# Editing a nanobody against a dodecin domain

The surface this nanobody covers is mainly a helix and the strand beside it, where hydrophobic side chains lie among charged ones. It belongs to a dodecin domain-containing protein from Nitrososphaerota.

Target: MTTATIAARTEETITKRTPAVAKIVELVGVSNIGWEDAARVALDEAKKTIHNIHGIKIKDMTAEIDPNTGRITRYKACVKLSFGVIEEER

Starting nanobody: QVQLVESGGALVQPGGSLRLSCAASGFTGDDLLSSWYRQAPGKEREWVAAIIADTGATSYEDSVKGRFTISRDDARNTVYLQMNSLKPEDTAVYYCARLDFDLGDLPTYWGQGTQVTVSS

Predicted complex (target, then binder):
């Protein structure tokens, strides 16, 4: 058997590169606790499908208010997430 | 090692003013949001005001709009709450909170609280 075996390319072990292009996604996180938790909800949801998130900004804070009591019933955080694209060998 | 330290709480008469300070030290993450909360005896903690670090945009709970102002001093790493036209119902322990982005997480840090009492 003379099949040439191509060693697995290990660019991860030779050169690590900083992402050259960042992708952006905007999400609205919702919480009944506060804007901090609303932002966390958005990040946690994004992490389910996006790896290598390296930046986040809160763009806006809005709320739903009970018109009878004036109390905030939902906190909404609009966040802007940035992530890079890194070529994988598998 | 990270700390948020509130100060400026005092006893004041109705109609008076106070400025609360929240000094941050030891933080290595990116500051995203600073907030003030308050808790009166026998009540749940409630949100009062917030400021977005990047944009400087502010938001206030309805009962304090026009009376309270949140602001930041980046040079001193301090967040303030200017409280004017104080009322007895503003009596509470005031807490600052800070949301950071650190190593892919969004931790929230809290101060120890400072007592504000508004009474004749």
């Amino acid at each position: 058997m003379t099949t040439a075996t191509i060693a697995a390319r290990t660019e991860e072990t030779i050169t690590k590169r900083t992402p050259a292009v960042a992708k952006i996604v905007e999400l609205v996180g919702v919480s009944n606790i506060g804007w901090e938790d609303a932002a966390r909800v958005a990040l946690d949801e994004a992490k389910k499908t996006i790896h290598n998130i390296h930046g986040i900004k809160i763009k806006d804070m809005t709320a739903e208010i009970d018109p009878n009591t004036g109390r905030i019933t939902r906190y909404k955080a609009c966040v802007k997430l940035s992530f890079g694209v890194i070529e994988e060998e598998r | 090692q990270v700390q948020l330290v509130e100060s400026g709480g005092a006893l004041v008469q109705p109609g008076g003013s106070l400025r609360l300070s929240c000094a941050a030290s030891g933080f290595t993450g990116d500051d995203l949001l600073s907030s003030w909360y308050r808790q009166a005896p026998g009540k749940e903690r409630e949100w009062v005001a917030a400021i977005i670090a990047d944009t400087g945009a502010t938001s206030y709970e309805d009962s304090v709009k026009g009376r309270f102002t949140i602001s930041r001093d980046d040079a001193r790493n301090t967040v303030y709450l200017q409280m004017n036209s104080l009322k007895p119902e503003d009596t509470a322990v005031y807490y600052c909170a800070r949301l950071d982005f650190d190593l892919g997480d969004l931790p929230t840090y809290w101060g120890q609280g400072t007592q504000v009492t508004v009474s004749s």

Every structure and binding outcome here is a computer prediction, with no laboratory measurement behind it. Numbering runs sequentially along each chain, without an antibody scheme. Each variant edits the template, meaning the best nanobody so far. CDR1, CDR2 and CDR3 are the nanobody's binding loops.

## Tyrosine in place of Ala50

Q: What does a large ring do in CDR2?

A: Computed binding holds about level, so the template stays. Alanine rests against target Met61, and tyrosine also reaches Trp35. Losses elsewhere may offset that gain, as binder Ile52 leaves target Ile58 and Met61.

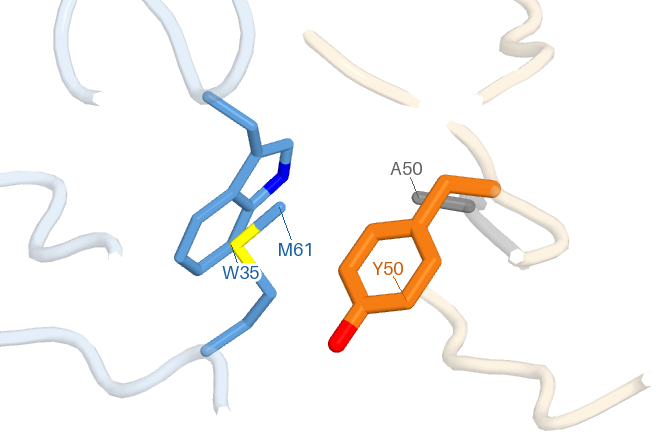
Tyrosine (orange) in place of Ala50 (gray), with target Trp35 and Met61 (blue). Here and below, any dashes link polar atoms that lie close in one sampled model; the text counts only contacts that most of the models share.

## Isoleucine in place of Ala50

Q: How does a branched side chain fare here?

A: Computed binding goes down. Isoleucine also adds target Trp35 to the Met61 contact, but binder Leu33 loses that tryptophan, perhaps a poor trade.

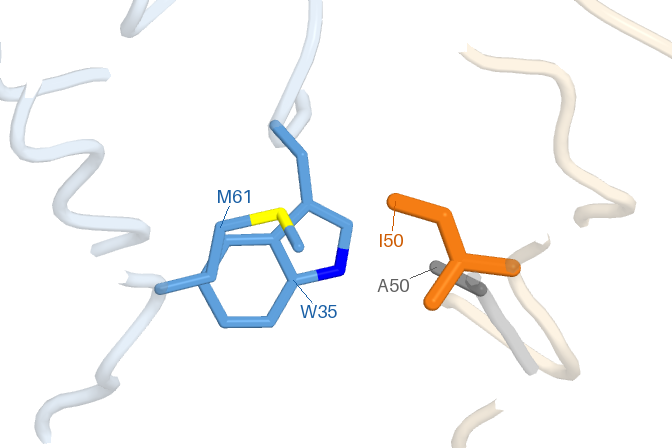
Isoleucine in place of Ala50, with target Trp35 and Met61.

## Asparagine in place of Leu32

Q: What if this CDR1 position turns polar?

A: Computed binding goes up sharply, and this variant becomes the template. Leucine only grazes target Ile56 and Ile58, whereas asparagine hydrogen-bonds to their backbone. An amide can both donate and accept such bonds, which probably suits an exposed strand. Binder Asp54 also moves its salt bridge from target Lys57 to Lys59.

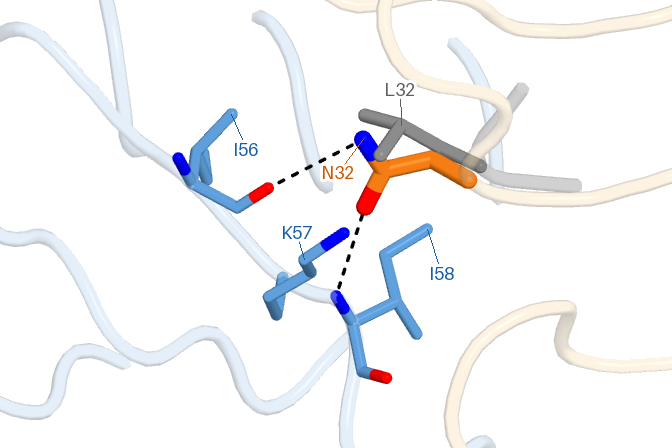
Asparagine in place of Leu32, with target Ile56, Lys57 and Ile58.

## Asparagine in place of Phe101

Q: How does the same amide do in CDR3?

A: It sends computed binding far down. Phenylalanine lies across target Leu43 and the stretch from Ile53 to Ile56, a patch that asparagine is probably too small and polar to cover. The variant has no reliable predicted pose.

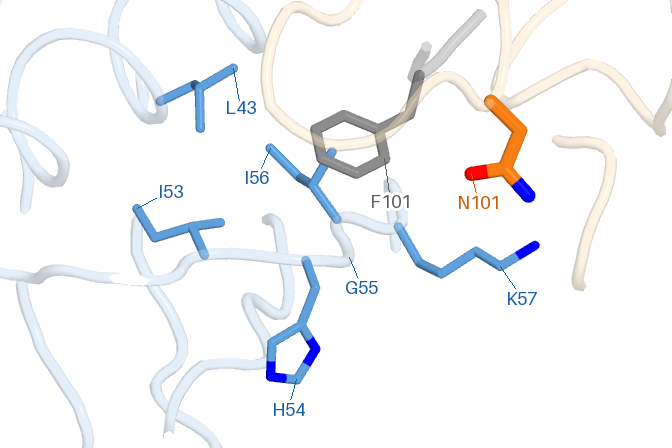
Asparagine in place of Phe101, with target Leu43 and Ile53 through Lys57.

## Valine in place of Leu106

Q: What comes of shortening this CDR3 side chain?

A: Computed binding drops steeply. Leucine nestles among target Ala39, Arg40, Leu43 and Ile56, between helix and strand. Valine may not reach as deep, though its placement is uncertain.

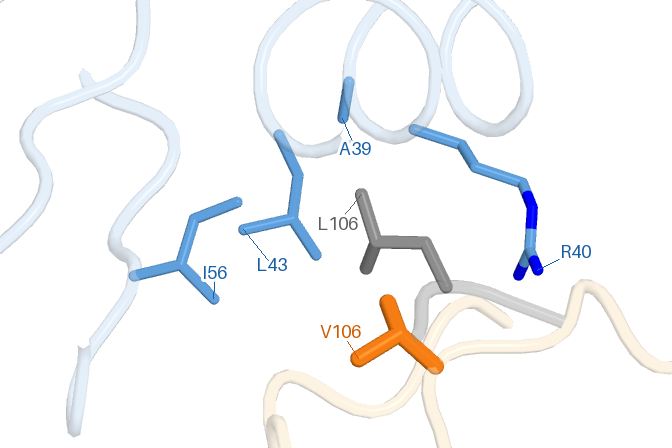
Valine in place of Leu106, with target Ala39, Arg40, Leu43 and Ile56.

## Aspartate in place of Thr108

Q: Does a negative charge suit this part of CDR3?

A: Computed binding goes down a long way. Threonine hydrogen-bonds to target Arg40. Aspartate could in principle pair with arginine, but no trustworthy pose emerges, leaving the loss unexplained.

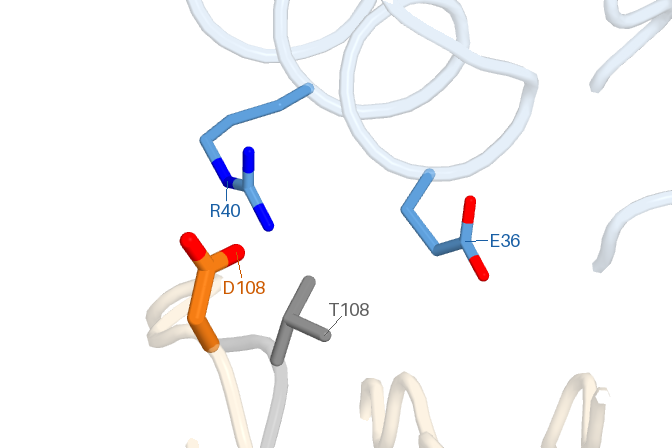
Aspartate in place of Thr108, overlaid on the template's pose, with target Glu36 and Arg40.

## Glutamine in place of Gly104

Q: What happens when this CDR3 glycine gains a side chain?

A: Computed binding falls heavily. The glycine backbone hydrogen-bonds to target Lys47, while the variant cannot be placed with confidence. The loop may need glycine's small size or backbone freedom.

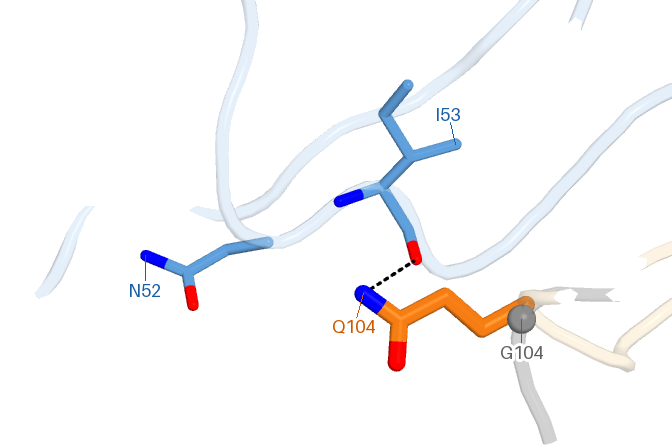
Glutamine in place of Gly104, with target Asn52 and Ile53.

## Alanine in place of Leu33

Q: What does trimming this CDR1 residue do?

A: Computed binding goes down sharply. Leucine leans on target Glu36 and Ile58, and a methyl group would probably leave a gap. The variant's pose is too uncertain to confirm this.

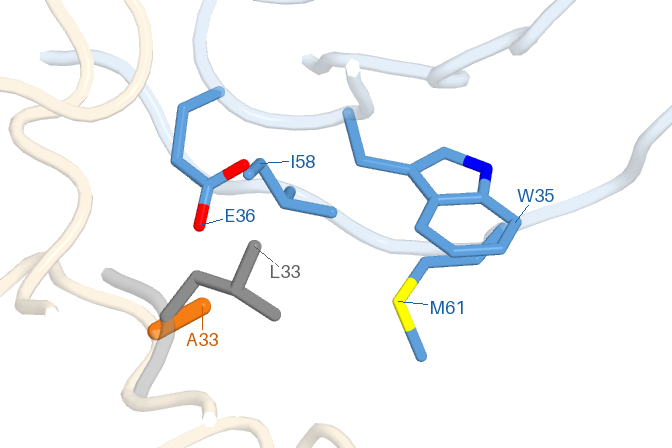
Alanine in place of Leu33, overlaid on the template's pose, with target Trp35, Glu36, Ile58 and Met61.

## Phenylalanine in place of Leu106

Q: How does a ring fare at this CDR3 position?

A: Computed binding takes a large fall. Leucine's seat among target Ala39, Arg40, Leu43 and Ile56 gives way to an unreliable pose. Together with valine's result, this suggests that shape matters beyond hydrophobicity.

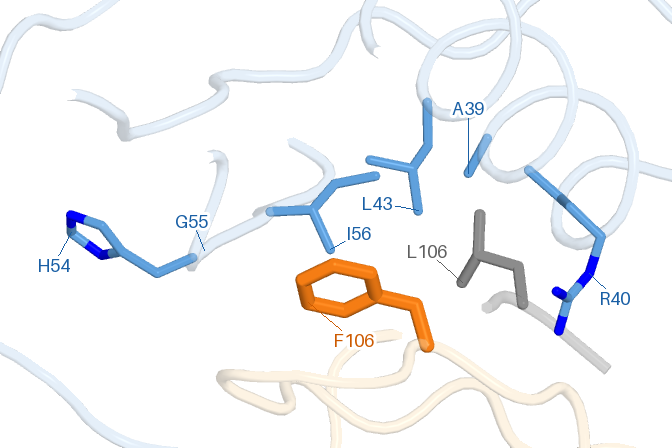
Phenylalanine in place of Leu106, with target Ala39, Arg40, Leu43 and His54 through Ile56.

## Tyrosine in place of Pro107

Q: What about an aromatic residue one step along CDR3?

A: Computed binding goes up, and the edit joins Asn32 in the template. Proline and tyrosine both merely brush target Arg40, so the contacts do not explain the gain. Releasing proline's backbone constraint is one possibility.

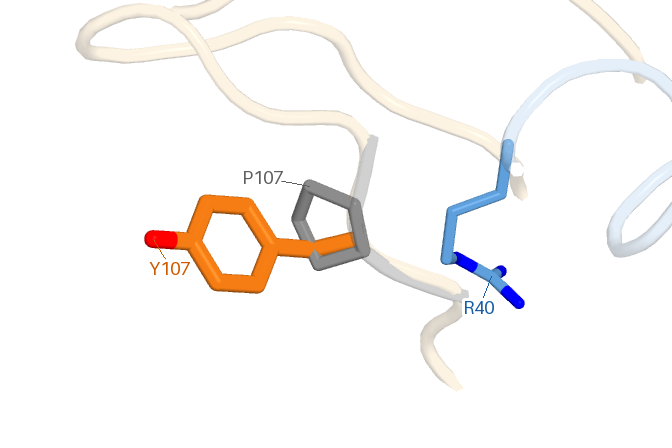
Tyrosine in place of Pro107, with target Arg40.

## Tyrosine in place of Ala50, on the current template

Q: How does this CDR2 edit behave alongside binder Asn32 and Tyr107?

A: This time computed binding goes up, and the template takes on Tyr50. The ring again adds target Trp35 to alanine's Met61 contact, while binder Leu33 loses target Ile58. Unlike before, binder Ile52 keeps its packing, which may let the added contact pay off.

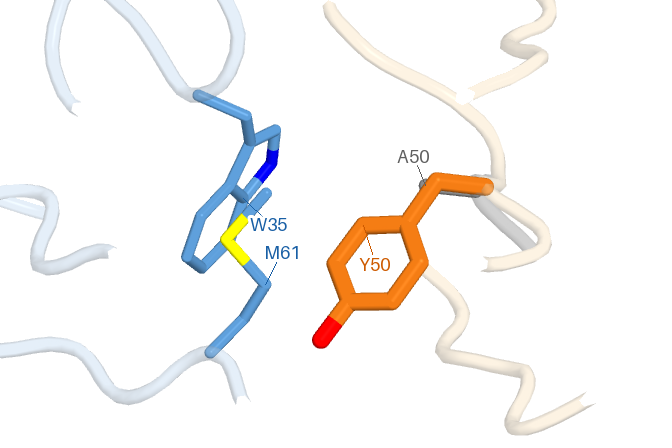
Tyrosine in place of Ala50, with target Trp35 and Met61.

## Asparagine in place of Asp54

Q: What follows from removing this CDR2 charge?

A: Computed binding goes far down. Aspartate forms salt bridges with target Lys57 and Lys59, whereas asparagine scarcely meets Lys57. The side chains are similar in size, which points to charge as the cause, although binder Ile52 also loses target Asp60 and Met61.

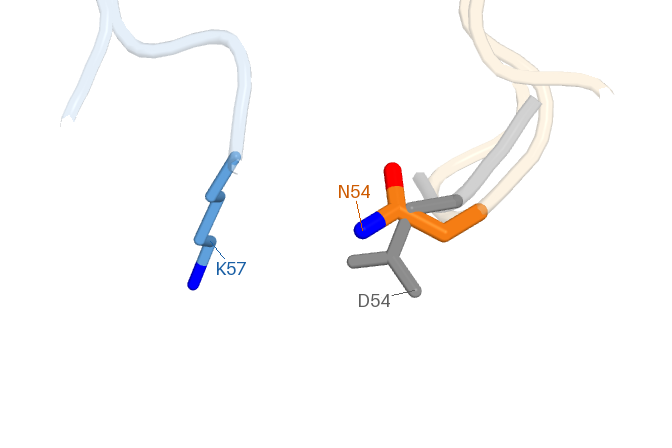
Asparagine in place of Asp54, with target Lys57 and the template overlaid on the new pose.

## Asparagine in place of Phe101, on the current template

Q: How does this CDR3 edit behave alongside binder Tyr50 and Tyr107?

A: Again, computed binding drops steeply. The ring's spread over target Leu43 and Ile53 through Ile56 shrinks to a faint touch on Ile56, and the nanobody shifts. This supports the idea that the ring is an anchor.

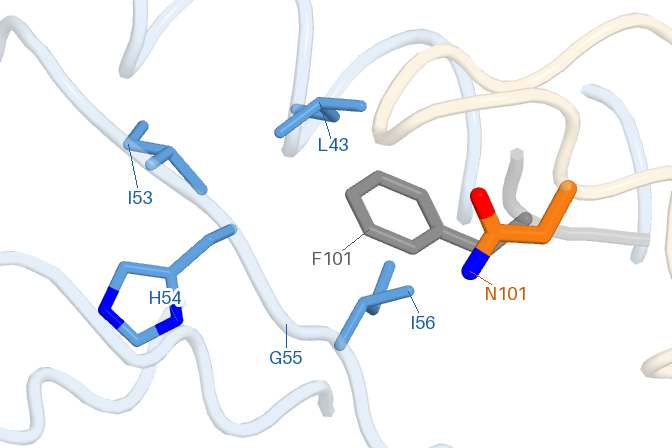
Asparagine in place of Phe101, with target Leu43 and Ile53 through Ile56.

## Glutamine in place of Thr55

Q: Does a longer polar side chain suit CDR2?

A: Computed binding goes down by a wide margin. Threonine sits against target Lys59, while glutamine gives that up and only skims Lys57. Binder Asp54 also stops packing against target Lys57, so a compact residue may fit this loop better.

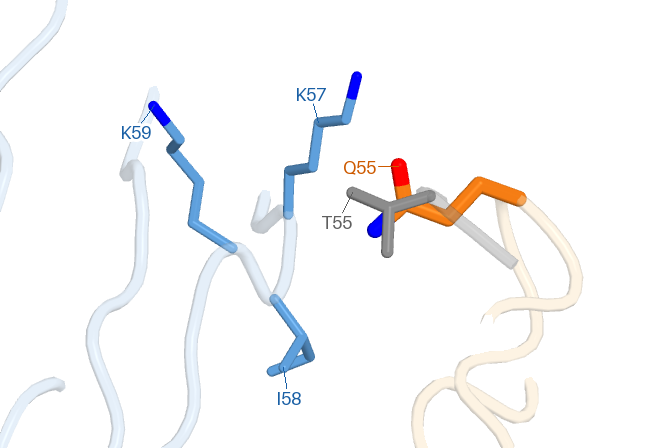
Glutamine in place of Thr55, with target Lys57, Ile58 and Lys59.

## Isoleucine in place of Asn32

Q: What does a branched hydrophobic residue do at this CDR1 site?

A: Computed binding goes down. In this template, asparagine only lightly touches target Ile56, Lys57 and Ile58, without its earlier hydrogen bonds. Isoleucine packs against target Ile56 and Ile58, but binder Ile52 loses target Asp60 and Met61, which may outweigh the closer fit.

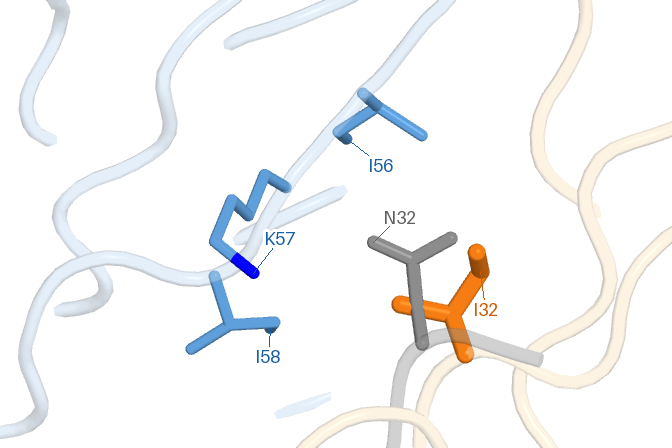
Isoleucine in place of Asn32, with target Ile56, Lys57 and Ile58.

## Leucine in place of Asn32

Q: What if the original CDR1 residue returns?

A: Computed binding falls sharply. Like asparagine, leucine makes only glancing contact with target Ile56 and Ile58, so local contacts explain little. Elsewhere, binder Leu33 gains packing while Ile52 loses some.

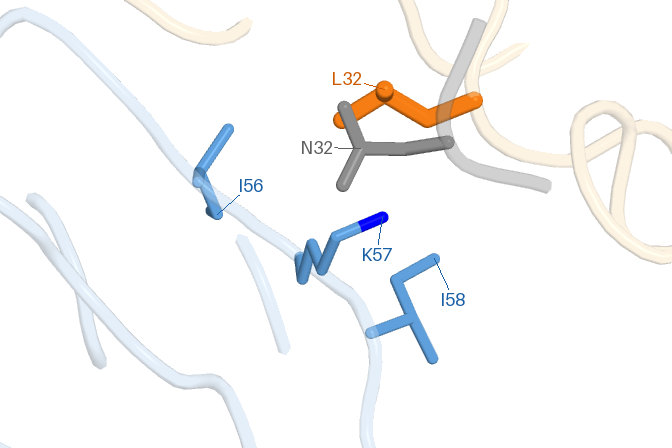
Leucine in place of Asn32, with target Ile56, Lys57 and Ile58.

## Tyrosine in place of Leu106

Q: How does a ring with a hydroxyl fare in this CDR3 spot?

A: Computed binding goes down greatly. Tyrosine keeps target Arg40 and Leu43, reaches Lys47 and hydrogen-bonds to Asp44, but it loses Ala39 and Ile56 as the pose moves. The new bonds apparently cannot replace leucine's fit between helix and strand.

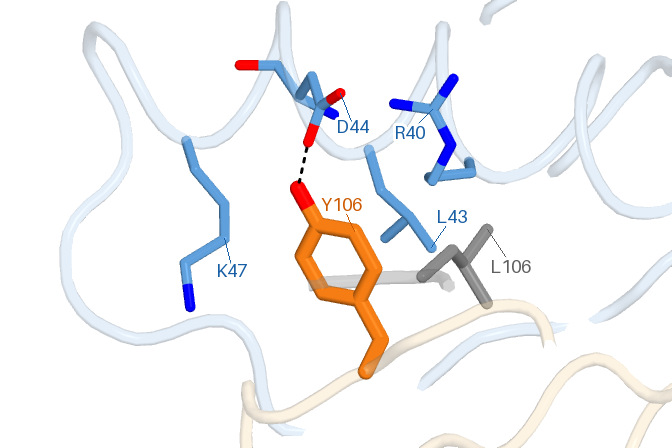
Tyrosine in place of Leu106, with target Arg40, Leu43, Asp44 and Lys47 and the template overlaid on the new pose.

## What this target wants from a binder

The best design carries asparagine in place of Leu32, tyrosine in place of Ala50 and tyrosine in place of Pro107. Its computed binding is far above the starting nanobody's, and its interface is predicted with confidence.

Best design: QVQLVESGGALVQPGGSLRLSCAASGFTGDDNLSSWYRQAPGKEREWVAYIIADTGATSYEDSVKGRFTISRDDARNTVYLQMNSLKPEDTAVYYCARLDFDLGDLYTYWGQGTQVTVSS

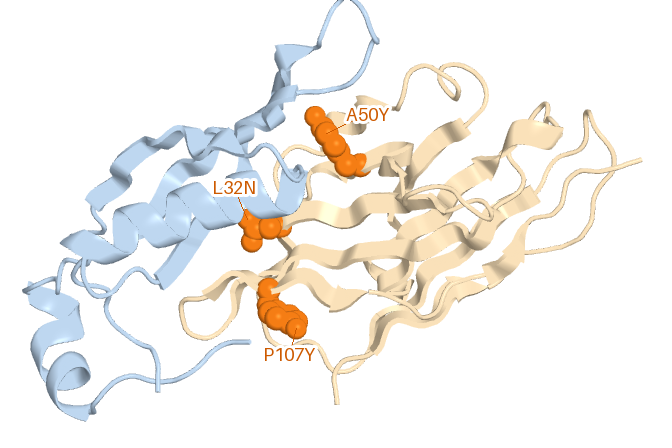
The whole complex, with the target pale blue, the binder pale orange and the edited side chains as orange spheres.

The predictions favor well-fitted hydrophobic anchors in CDR3. Binder Phe101 lays a ring over target Leu43 and Ile53 through Ile56, and binder Leu106 spans helix and strand. In CDR1, binder Leu33 appears to need its bulk. Binder Tyr50 covers target Trp35 and Met61, but helps only on the template that already has the other kept edits.

Around these anchors, the predictions favor a negative charge at binder position 54, facing target Lys57 and Lys59, along with compact threonines at binder positions 55 and 108 and glycine at 104. They also prefer asparagine to leucine or isoleucine at 32, and tyrosine to proline at 107, for reasons the final contacts leave open.

They argue against shrinking the anchors, putting a ring at binder position 106 or isoleucine at 50, neutralizing 54, charging 108, or placing glutamine at 55 or 104. On this surface, a new local contact does not ensure better predicted binding, especially when packing is lost elsewhere.